An aspartate on one of the target's helices sits where several kinds of chemistry meet: the starting binder offers it a salt bridge, a hydrogen bond and nonpolar packing. The target is a DUF6894 domain-containing protein from Aurantimonas, and the binder is a helical minibinder of 91 residues. Every structure and binding outcome here comes from computation, not from experiment.

Target sequence: MRLLINCAPRYLLPRFYFDIDEDGALAPDEEGIECETRDAVRETAIDALPGLAADLAMPGDRHVLKIMVRDEEGEPVFHASLTVEAGWR

Starting binder: MSALQRLINSARRVIRRIRREIRERESEEWERLRRMLRETEEVLDFVEENIEELSEEEREEYGELLRYYMRQVLARYYALLIIEKLEKEKQ

Co-folded model of the target and the binder:
Amino acid sequence: MRLLINCAPRYLLPRFYFDIDEDGALAPDEEGIECETRDAVRETAIDALPGLAADLAMPGDRHVLKIMVRDEEGEPVFHASLTVEAGWR
Amino acid sequence: MSALQRLINSARRVIRRIRREIRERESEEWERLRRMLRETEEVLDFVEENIEELSEEEREEYGELLRYYMRQVLARYYALLIIEKLEKEKQ
Repeated sequence: MRLLINCAPRYLLPRFYFDIDEDGALAPDEEGIECETRDAVRETAIDALPGLAADLAMPGDRHVLKIMVRDEEGEPVFHASLTVEAGWR
Repeated sequence: MSALQRLINSARRVIRRIRREIRERESEEWERLRRMLRETEEVLDFVEENIEELSEEEREEYGELLRYYMRQVLARYYALLIIEKLEKEKQ
């Protein structure tokens, strides 16, 4: 019997895949990243959106940026989106 | 200046900022991001060196390719930053 059979938090962190969809143009996350909790997944997806939008400098008066999170089995577990809509009056 | 050249200039500005911000970080995850930045810069260099010889169709195709690379880099960068922040808040 192993001395350290279950070191779950530090030894076997779940990995999640954060796919980016920019107005329908998908960029799949092929590497993923370890997140300790569901709250970390949520915060990562939501908090990344403003910086992504600013750095991508999406042109036009309407665009939608989505983060879609999959688990290791490929199942969707979370999503968040940021929409910009503008127009002259 | 062309839309493709504006995209190149913007991408280079973002990459320089990221390199500066991650200069002191040394984990394997950050090293993988550095490799992605280098790969993206190689594509930027190729496109910029040939930009005057590209057809309109090629300009559109390379523009989308560059945006694809930038989405990958930025997604990884922000995810790593936010997770790092969350780990520090638990300390």

The aspartate is the target's Asp55. The binder's third helix runs past it, over nonpolar target residues such as Ile20, Ile33, Ala48 and Leu52, in a site rich in acidic side chains. Each trial makes replacements in the baseline, the best binder so far. Residues belong to the binder unless marked as the target's.

## Trial 1: Positions 75 and 76

Ala75 to Leu with Arg76 to Asn leaves predicted affinity about the same. Ala75 rests on the target's Ile20, and leucine extends to target Phe18, Asp29 and Ile33 as well. Asparagine, however, gives up the arginine's salt bridge to target Glu31 and its hydrogen bond to the backbone of target Gly32. Gains and losses may cancel, though neither replacement is tested alone. The starting design remains the baseline.

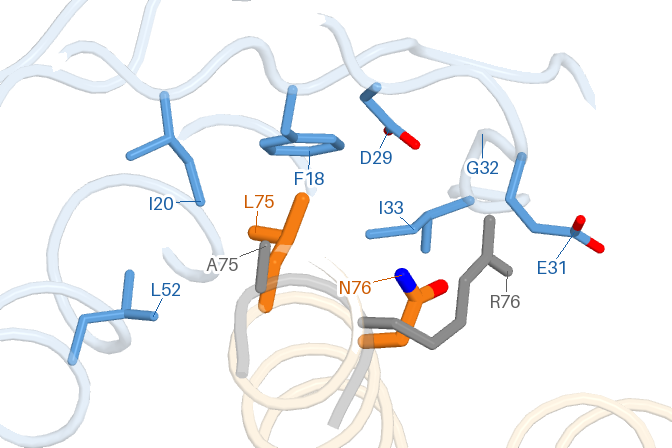
Ala75 to Leu and Arg76 to Asn, with old side chains in gray, new ones in orange, and target residues including Phe18, Ile20, Glu31 and Ile33 in blue. Throughout, dashed lines are the polar contacts of just the one model drawn; a bond that most other predictions lack is treated as absent in the text.

## Trial 2: Positions 29 and 78

With Glu29 to Gln and Tyr78 to Val, computed binding goes down sharply. Glu29, on the second helix, only grazes the target's Arg15. Tyr78, on the third, lies across target Ala48, Gly51 and Leu52 and hydrogen-bonds to target Asp55. The variant cannot be placed reliably on the target, so its contacts are unknown, but losing the tyrosine seems the likelier cause.

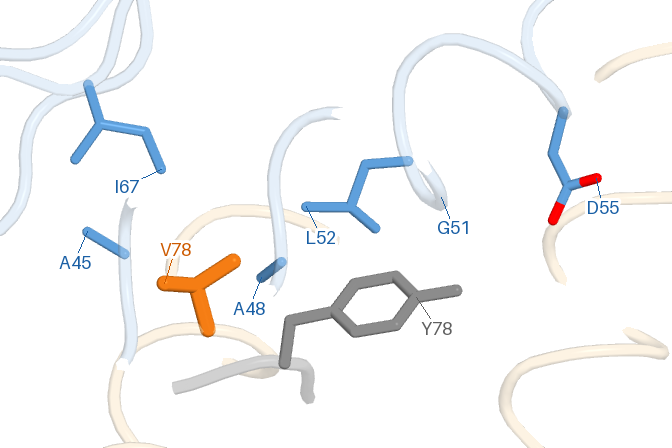
Tyr78 to Val, with target Ala48, Gly51, Leu52 and Asp55.

## Trial 3: Position 78

Tyr78 to Ser is predicted to impair binding severely. Again no dependable bound arrangement emerges, and here a single replacement is responsible. Alanine and glycine leave a low, flat patch on a helix, which an aromatic ring can cover well. Serine keeps a hydroxyl, but is probably too short either to cover that patch or to reach the target's Asp55.

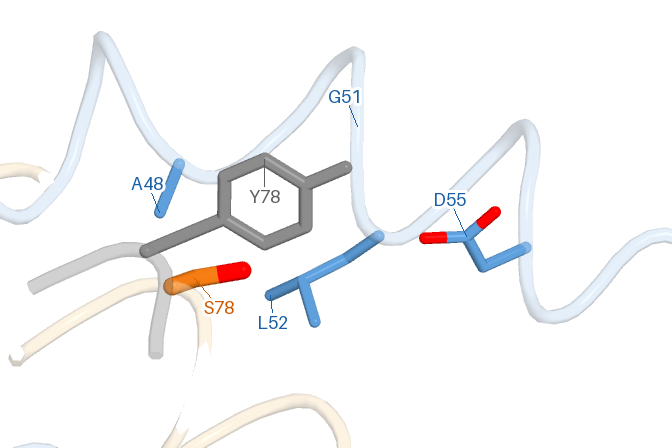
Tyr78 to Ser beside target Ala48, Gly51, Leu52 and Asp55.

## Trial 4: Positions 72 and 78

Gln72 to Trp with Tyr78 to Asn comes out far behind in the prediction. Tryptophan loses the glutamine's hydrogen bond to the backbone of target Pro28 and hardly engages that residue. Of the tyrosine's partners, asparagine retains only target Ala48. Either replacement could contribute, but the result fits a need for a large ring at position 78.

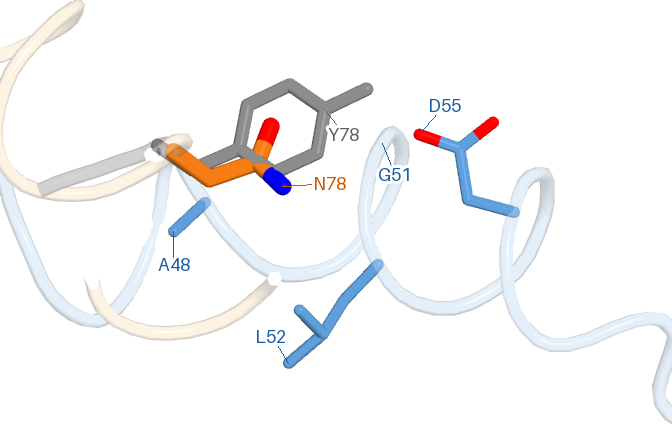
Tyr78 to Asn, shown with target Ala48, Gly51, Leu52 and Asp55.

## Trial 5: Position 83

Computed binding is essentially unchanged by Ile83 to Thr. Isoleucine sits against the target's Ile33, whereas the smaller, more polar threonine only brushes target Ile33 and Thr44. This nonpolar contact apparently contributes little, a reminder that a visible contact need not be an important one. The baseline keeps isoleucine.

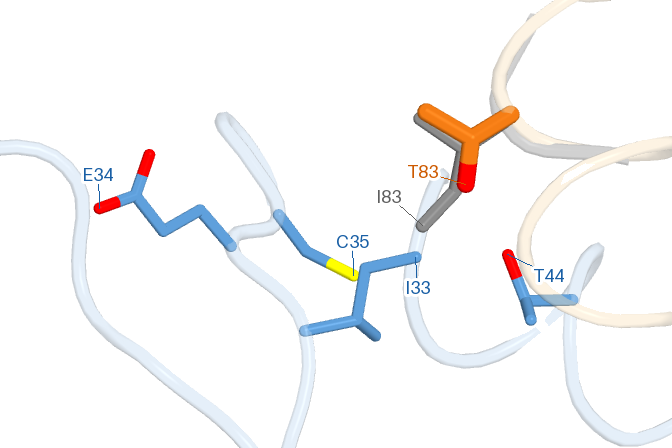
Ile83 to Thr near target Ile33 and Thr44.

## Trial 6: Positions 17 and 80

After Arg17 to Phe and Leu80 to Pro, predicted affinity decreases greatly. In the baseline, Arg17 reaches from the first helix to form a salt bridge with target Asp55, and Leu80 leans on target Ile33. The variant yields no trustworthy model of the complex. Phenylalanine cannot supply the charge, and proline, lacking a backbone amide hydrogen, may disrupt the third helix. Their effects cannot be separated here.

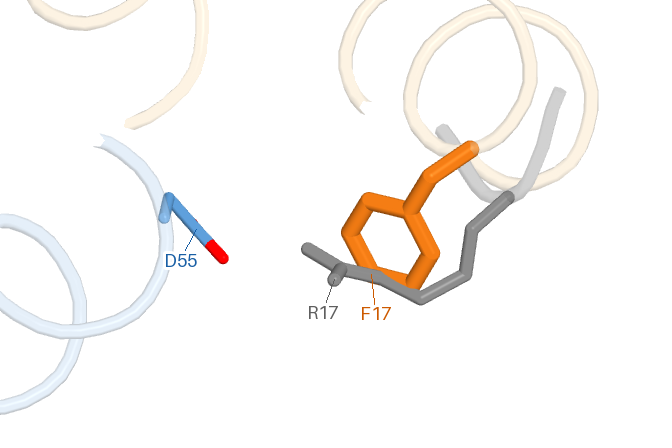
Arg17 to Phe, with target Asp55.

## Trial 7: Position 75

Ala75 to Gly is predicted to improve binding greatly, and the variant becomes the baseline. Alanine's methyl group presses on the target's Ile20, while glycine makes only faint contact with target Ile20 and Leu52. Nearby, Gln72 gains packing against target Ala27.

These contacts do not fully explain so large a change, especially as glycine usually destabilizes helices. Removing the methyl may let the helix settle better against the target. Yet leucine here, paired with Asn76, has no net cost, so a simple rule that smaller is better is not established.

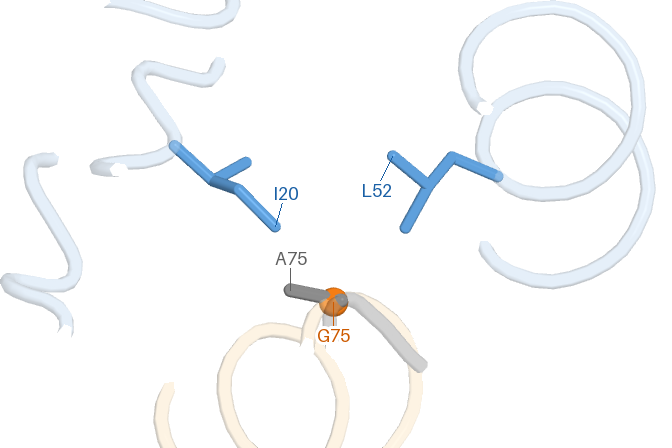
Ala75 to Gly beside target Ile20 and Leu52.

## Trial 8: Position 86

With Leu86 to Arg, predicted affinity increases, and the replacement is carried forward. Leucine, near the end of the third helix, touches the target's Ala40 and Glu43. Arginine preserves that packing, extends it to target Asp39 and forms a salt bridge with the glutamate. Its long stem and positive tip plausibly suit this acidic stretch. Elsewhere, Glu29 gains a salt bridge to target Arg15.

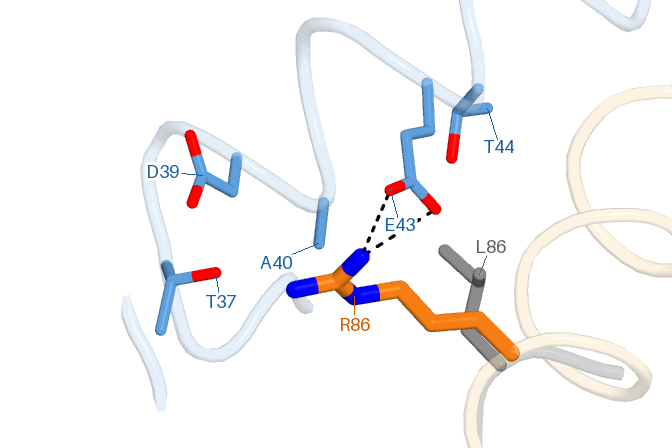
Leu86 to Arg, with target Asp39, Ala40 and Glu43.

## Trial 9: Position 79

Ala79 to Val comes out about level in the prediction and is not kept. Alanine scarcely reaches the target, whereas valine fits against target Phe18 and Thr44. Meanwhile Glu29 loses its salt bridge to target Arg15, and Arg86 its contact with target Asp39. The extra packing may be offset by these more distant losses.

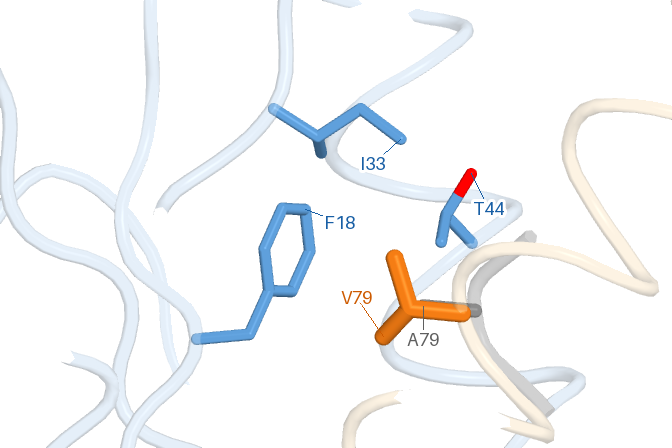
Ala79 to Val among target Phe18, Ile33 and Thr44.

## Trial 10: Position 90

Lys90 to Arg makes no appreciable difference to computed binding. Both side chains form a salt bridge with Glu36 in a target loop. Either positive group seems able to serve at this end of the binder, and lysine stays.

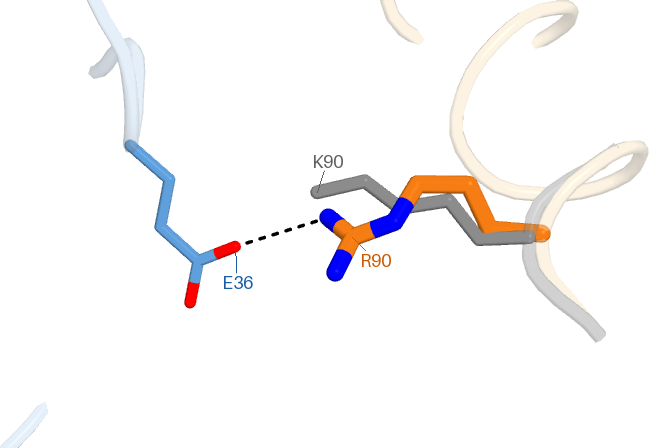
Lys90 to Arg near target Glu36.

## Trial 11: Position 29

Glu29 to Trp is computed to be unfavorable. In the current baseline, glutamate pairs with target Arg15, lies against target Ile33 and hydrogen-bonds to the backbone of target Glu34. Tryptophan makes only glancing contact with target Arg10 and Glu34. It removes a negative charge from beside that target glutamate, but any relief appears too small to repay the lost interactions.

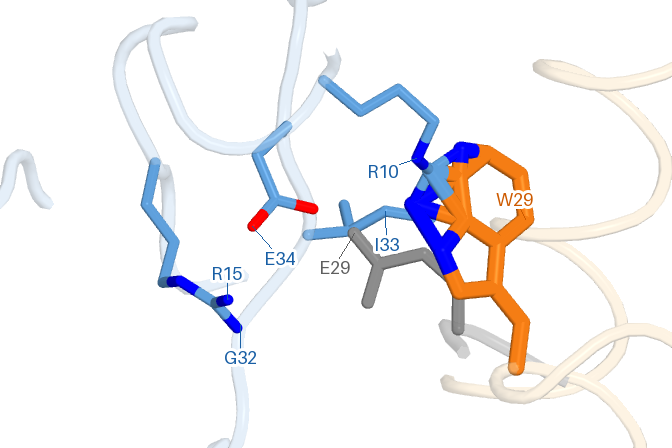
Glu29 to Trp, with target Arg10, Arg15, Ile33 and Glu34.

## Trial 12: Positions 35 and 86

Computed binding goes down with Arg35 to Ala and Arg86 to Tyr. Alanine loses the salt bridge to target Glu31 and has no lasting contact of its own. Tyrosine still covers target Asp39, Ala40 and Glu43, but cannot form an ion pair. Each replacement takes a positive charge away from an acidic partner, a likely explanation, although the share of each is unknown.

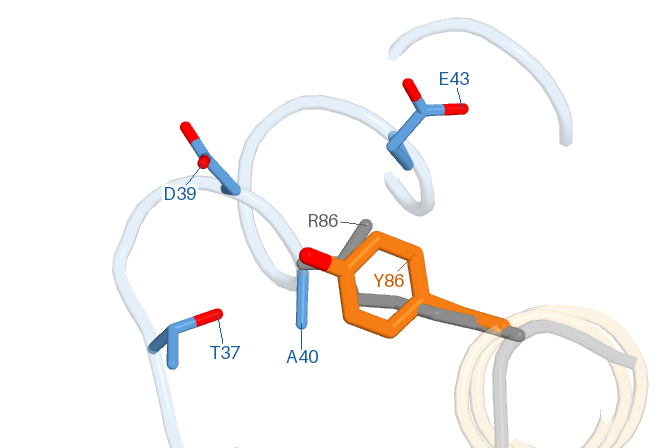
Arg86 to Tyr beside target Asp39, Ala40 and Glu43.

## Trial 13: Position 74

Leu74 to Tyr comes out far behind in the prediction. Leucine nestles against the target's Leu52, Asp55 and Leu56, a helical turn from the binder's Tyr78. The variant has no reliable placement on the target. A longer, rigid ring may be hard to accommodate between the helices, but there are no new contacts to confirm this.

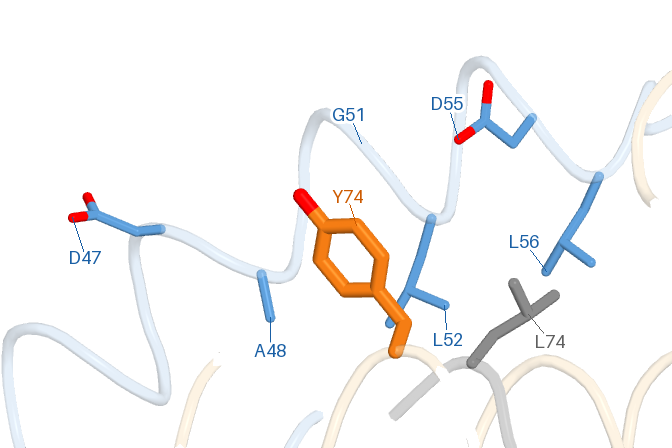
Leu74 to Tyr, with target residues including Gly51, Leu52, Asp55 and Leu56.

## Trial 14: Positions 14 and 82

With Val14 to Lys and Ile82 to Val, computed binding goes up, and both enter the baseline. Val14 has no persistent target contact at this stage, whereas lysine reaches from the first helix to hydrogen-bond with the backbone of target Asp55. Val82 keeps the isoleucine's contacts with target Thr44 and Asp47 and adds target Ala48. The gain comes even though Arg67 loses its links to target Glu22 and Leu56, and it cannot be assigned to either replacement alone.

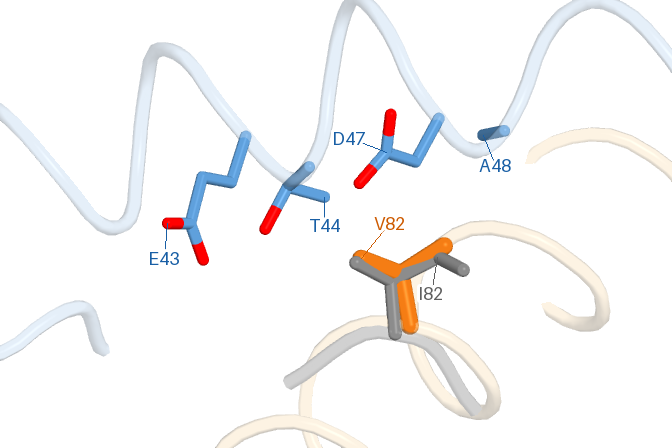
Ile82 to Val near target Thr44, Asp47 and Ala48.

## Trial 15: Positions 29 and 87

Glu29 to Tyr with Glu87 to Pro is computed to be strongly unfavorable. Tyrosine holds on to target Ile33 and the backbone of target Glu34, but loses the salt bridge to target Arg15. Arg32, Arg35 and Met36 also lose interactions with target Glu31. Position 87 has no stable target contact before or after, so any harm from proline probably comes through distortion of the helix.

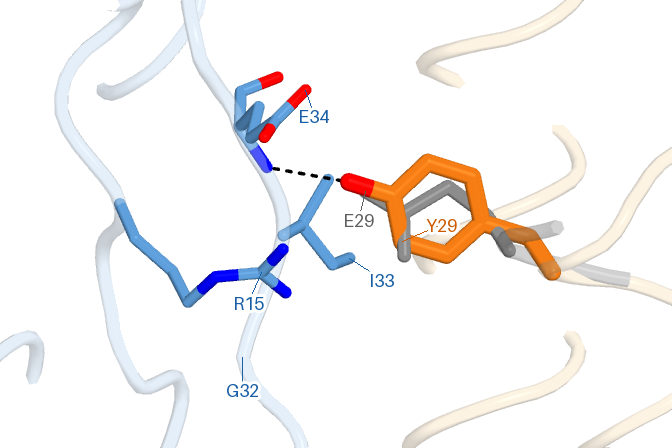
Glu29 to Tyr, with target Arg15, Ile33 and Glu34.

## Trial 16: Position 86

Predicted affinity holds roughly steady with Arg86 to Asn. Arginine here hydrogen-bonds to target Thr37, touches target Ala40 and forms its salt bridge with target Glu43. Asparagine offers just a hydrogen bond to that glutamate. Since the leucine and tyrosine variants lack a polar link to it, such a link may matter more than charge itself. Arginine is retained.

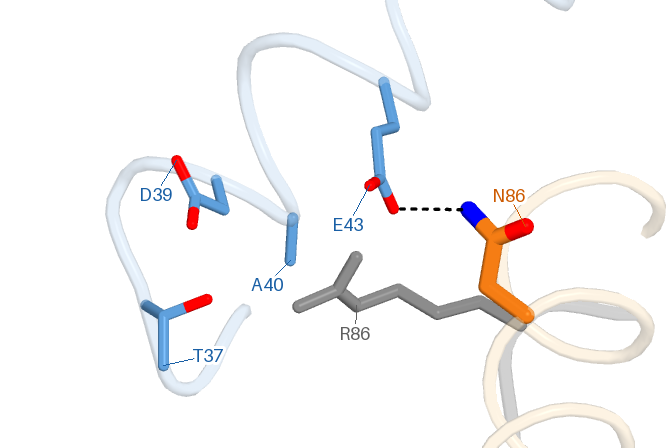
Arg86 to Asn beside target Thr37, Ala40 and Glu43.

## Trial 17: Position 87

Glu87 to Phe is about neutral in the prediction and is not adopted. Glutamate makes no sustained contact, and phenylalanine merely skims target Glu36, suggesting a position peripheral to the interface. Arg35 also loses its salt bridge to target Glu31, so that pairing may be dispensable.

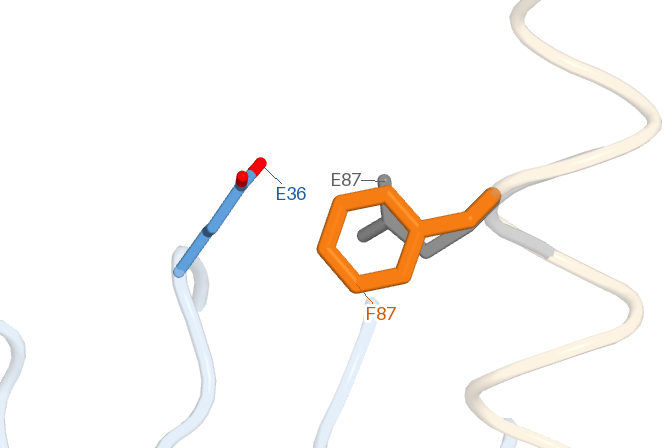
Glu87 to Phe, with target Glu36.

## Trial 18: Position 74

Leu74 to Tyr, now on the baseline containing Lys14 and Val82, is predicted to impair binding. Leucine in this baseline touches only target Asp55. Tyrosine adds target Leu52 and Leu56, and Lys14 gains a salt bridge to the aspartate. These added contacts do not explain the decline. Crowding or burial of the hydroxyl could account for tyrosine's cost in both backgrounds, though the cost is smaller here.

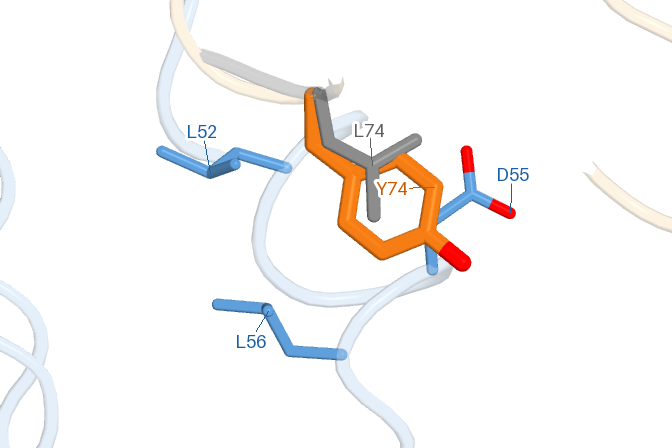
Leu74 to Tyr beside target Leu52, Asp55 and Leu56.

## What the predictions favor

The best design overall is that of trial 14, which comes out far ahead of the start in the prediction and has a confidently modelled interface. It carries Val14 to Lys, Ala75 to Gly, Ile82 to Val and Leu86 to Arg.

Final binder: MSALQRLINSARRKIRRIRREIRERESEEWERLRRMLRETEEVLDFVEENIEELSEEEREEYGELLRYYMRQVLGRYYALLVIEKREKEKQ

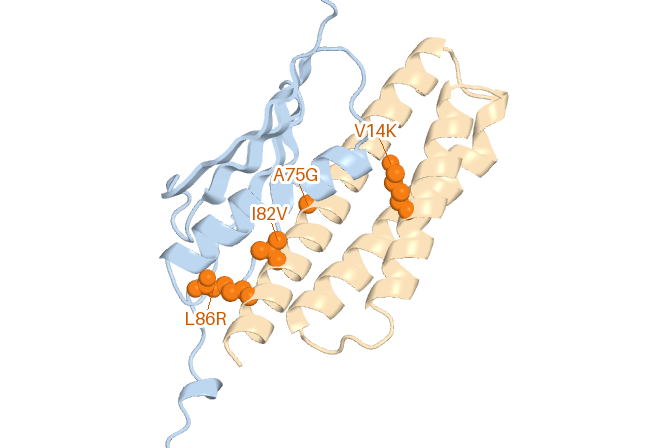
The whole final complex, with the target in pale blue, the binder in pale orange and side chains that differ from the start as orange spheres.

The binder's third helix carries most of the interface. At its center, the predictions favor tyrosine at 78, covering target Ala48 and Gly51 and bonding to target Asp55, together with leucine at 74 and glycine at 75. Farther along, they favor a side chain at 86 that can donate a hydrogen bond to target Glu43, as arginine and asparagine can. Valine at 82 and lysine at 14 are favored as a pair.

Around this core, the best design matches charges: Arg17 meets target Asp55, Arg32 and Arg35 meet target Glu31, Lys90 meets target Glu36, and Glu29 meets target Arg15. Positions 79, 83 and 90 tolerate the modest replacements tried, and 87 accepts phenylalanine. The predictions argue against small side chains at 78, tyrosine at 74 and aromatic rings at 29. On the evidence of paired replacements only, they also discourage removing the charge at 17 or placing proline in the third helix.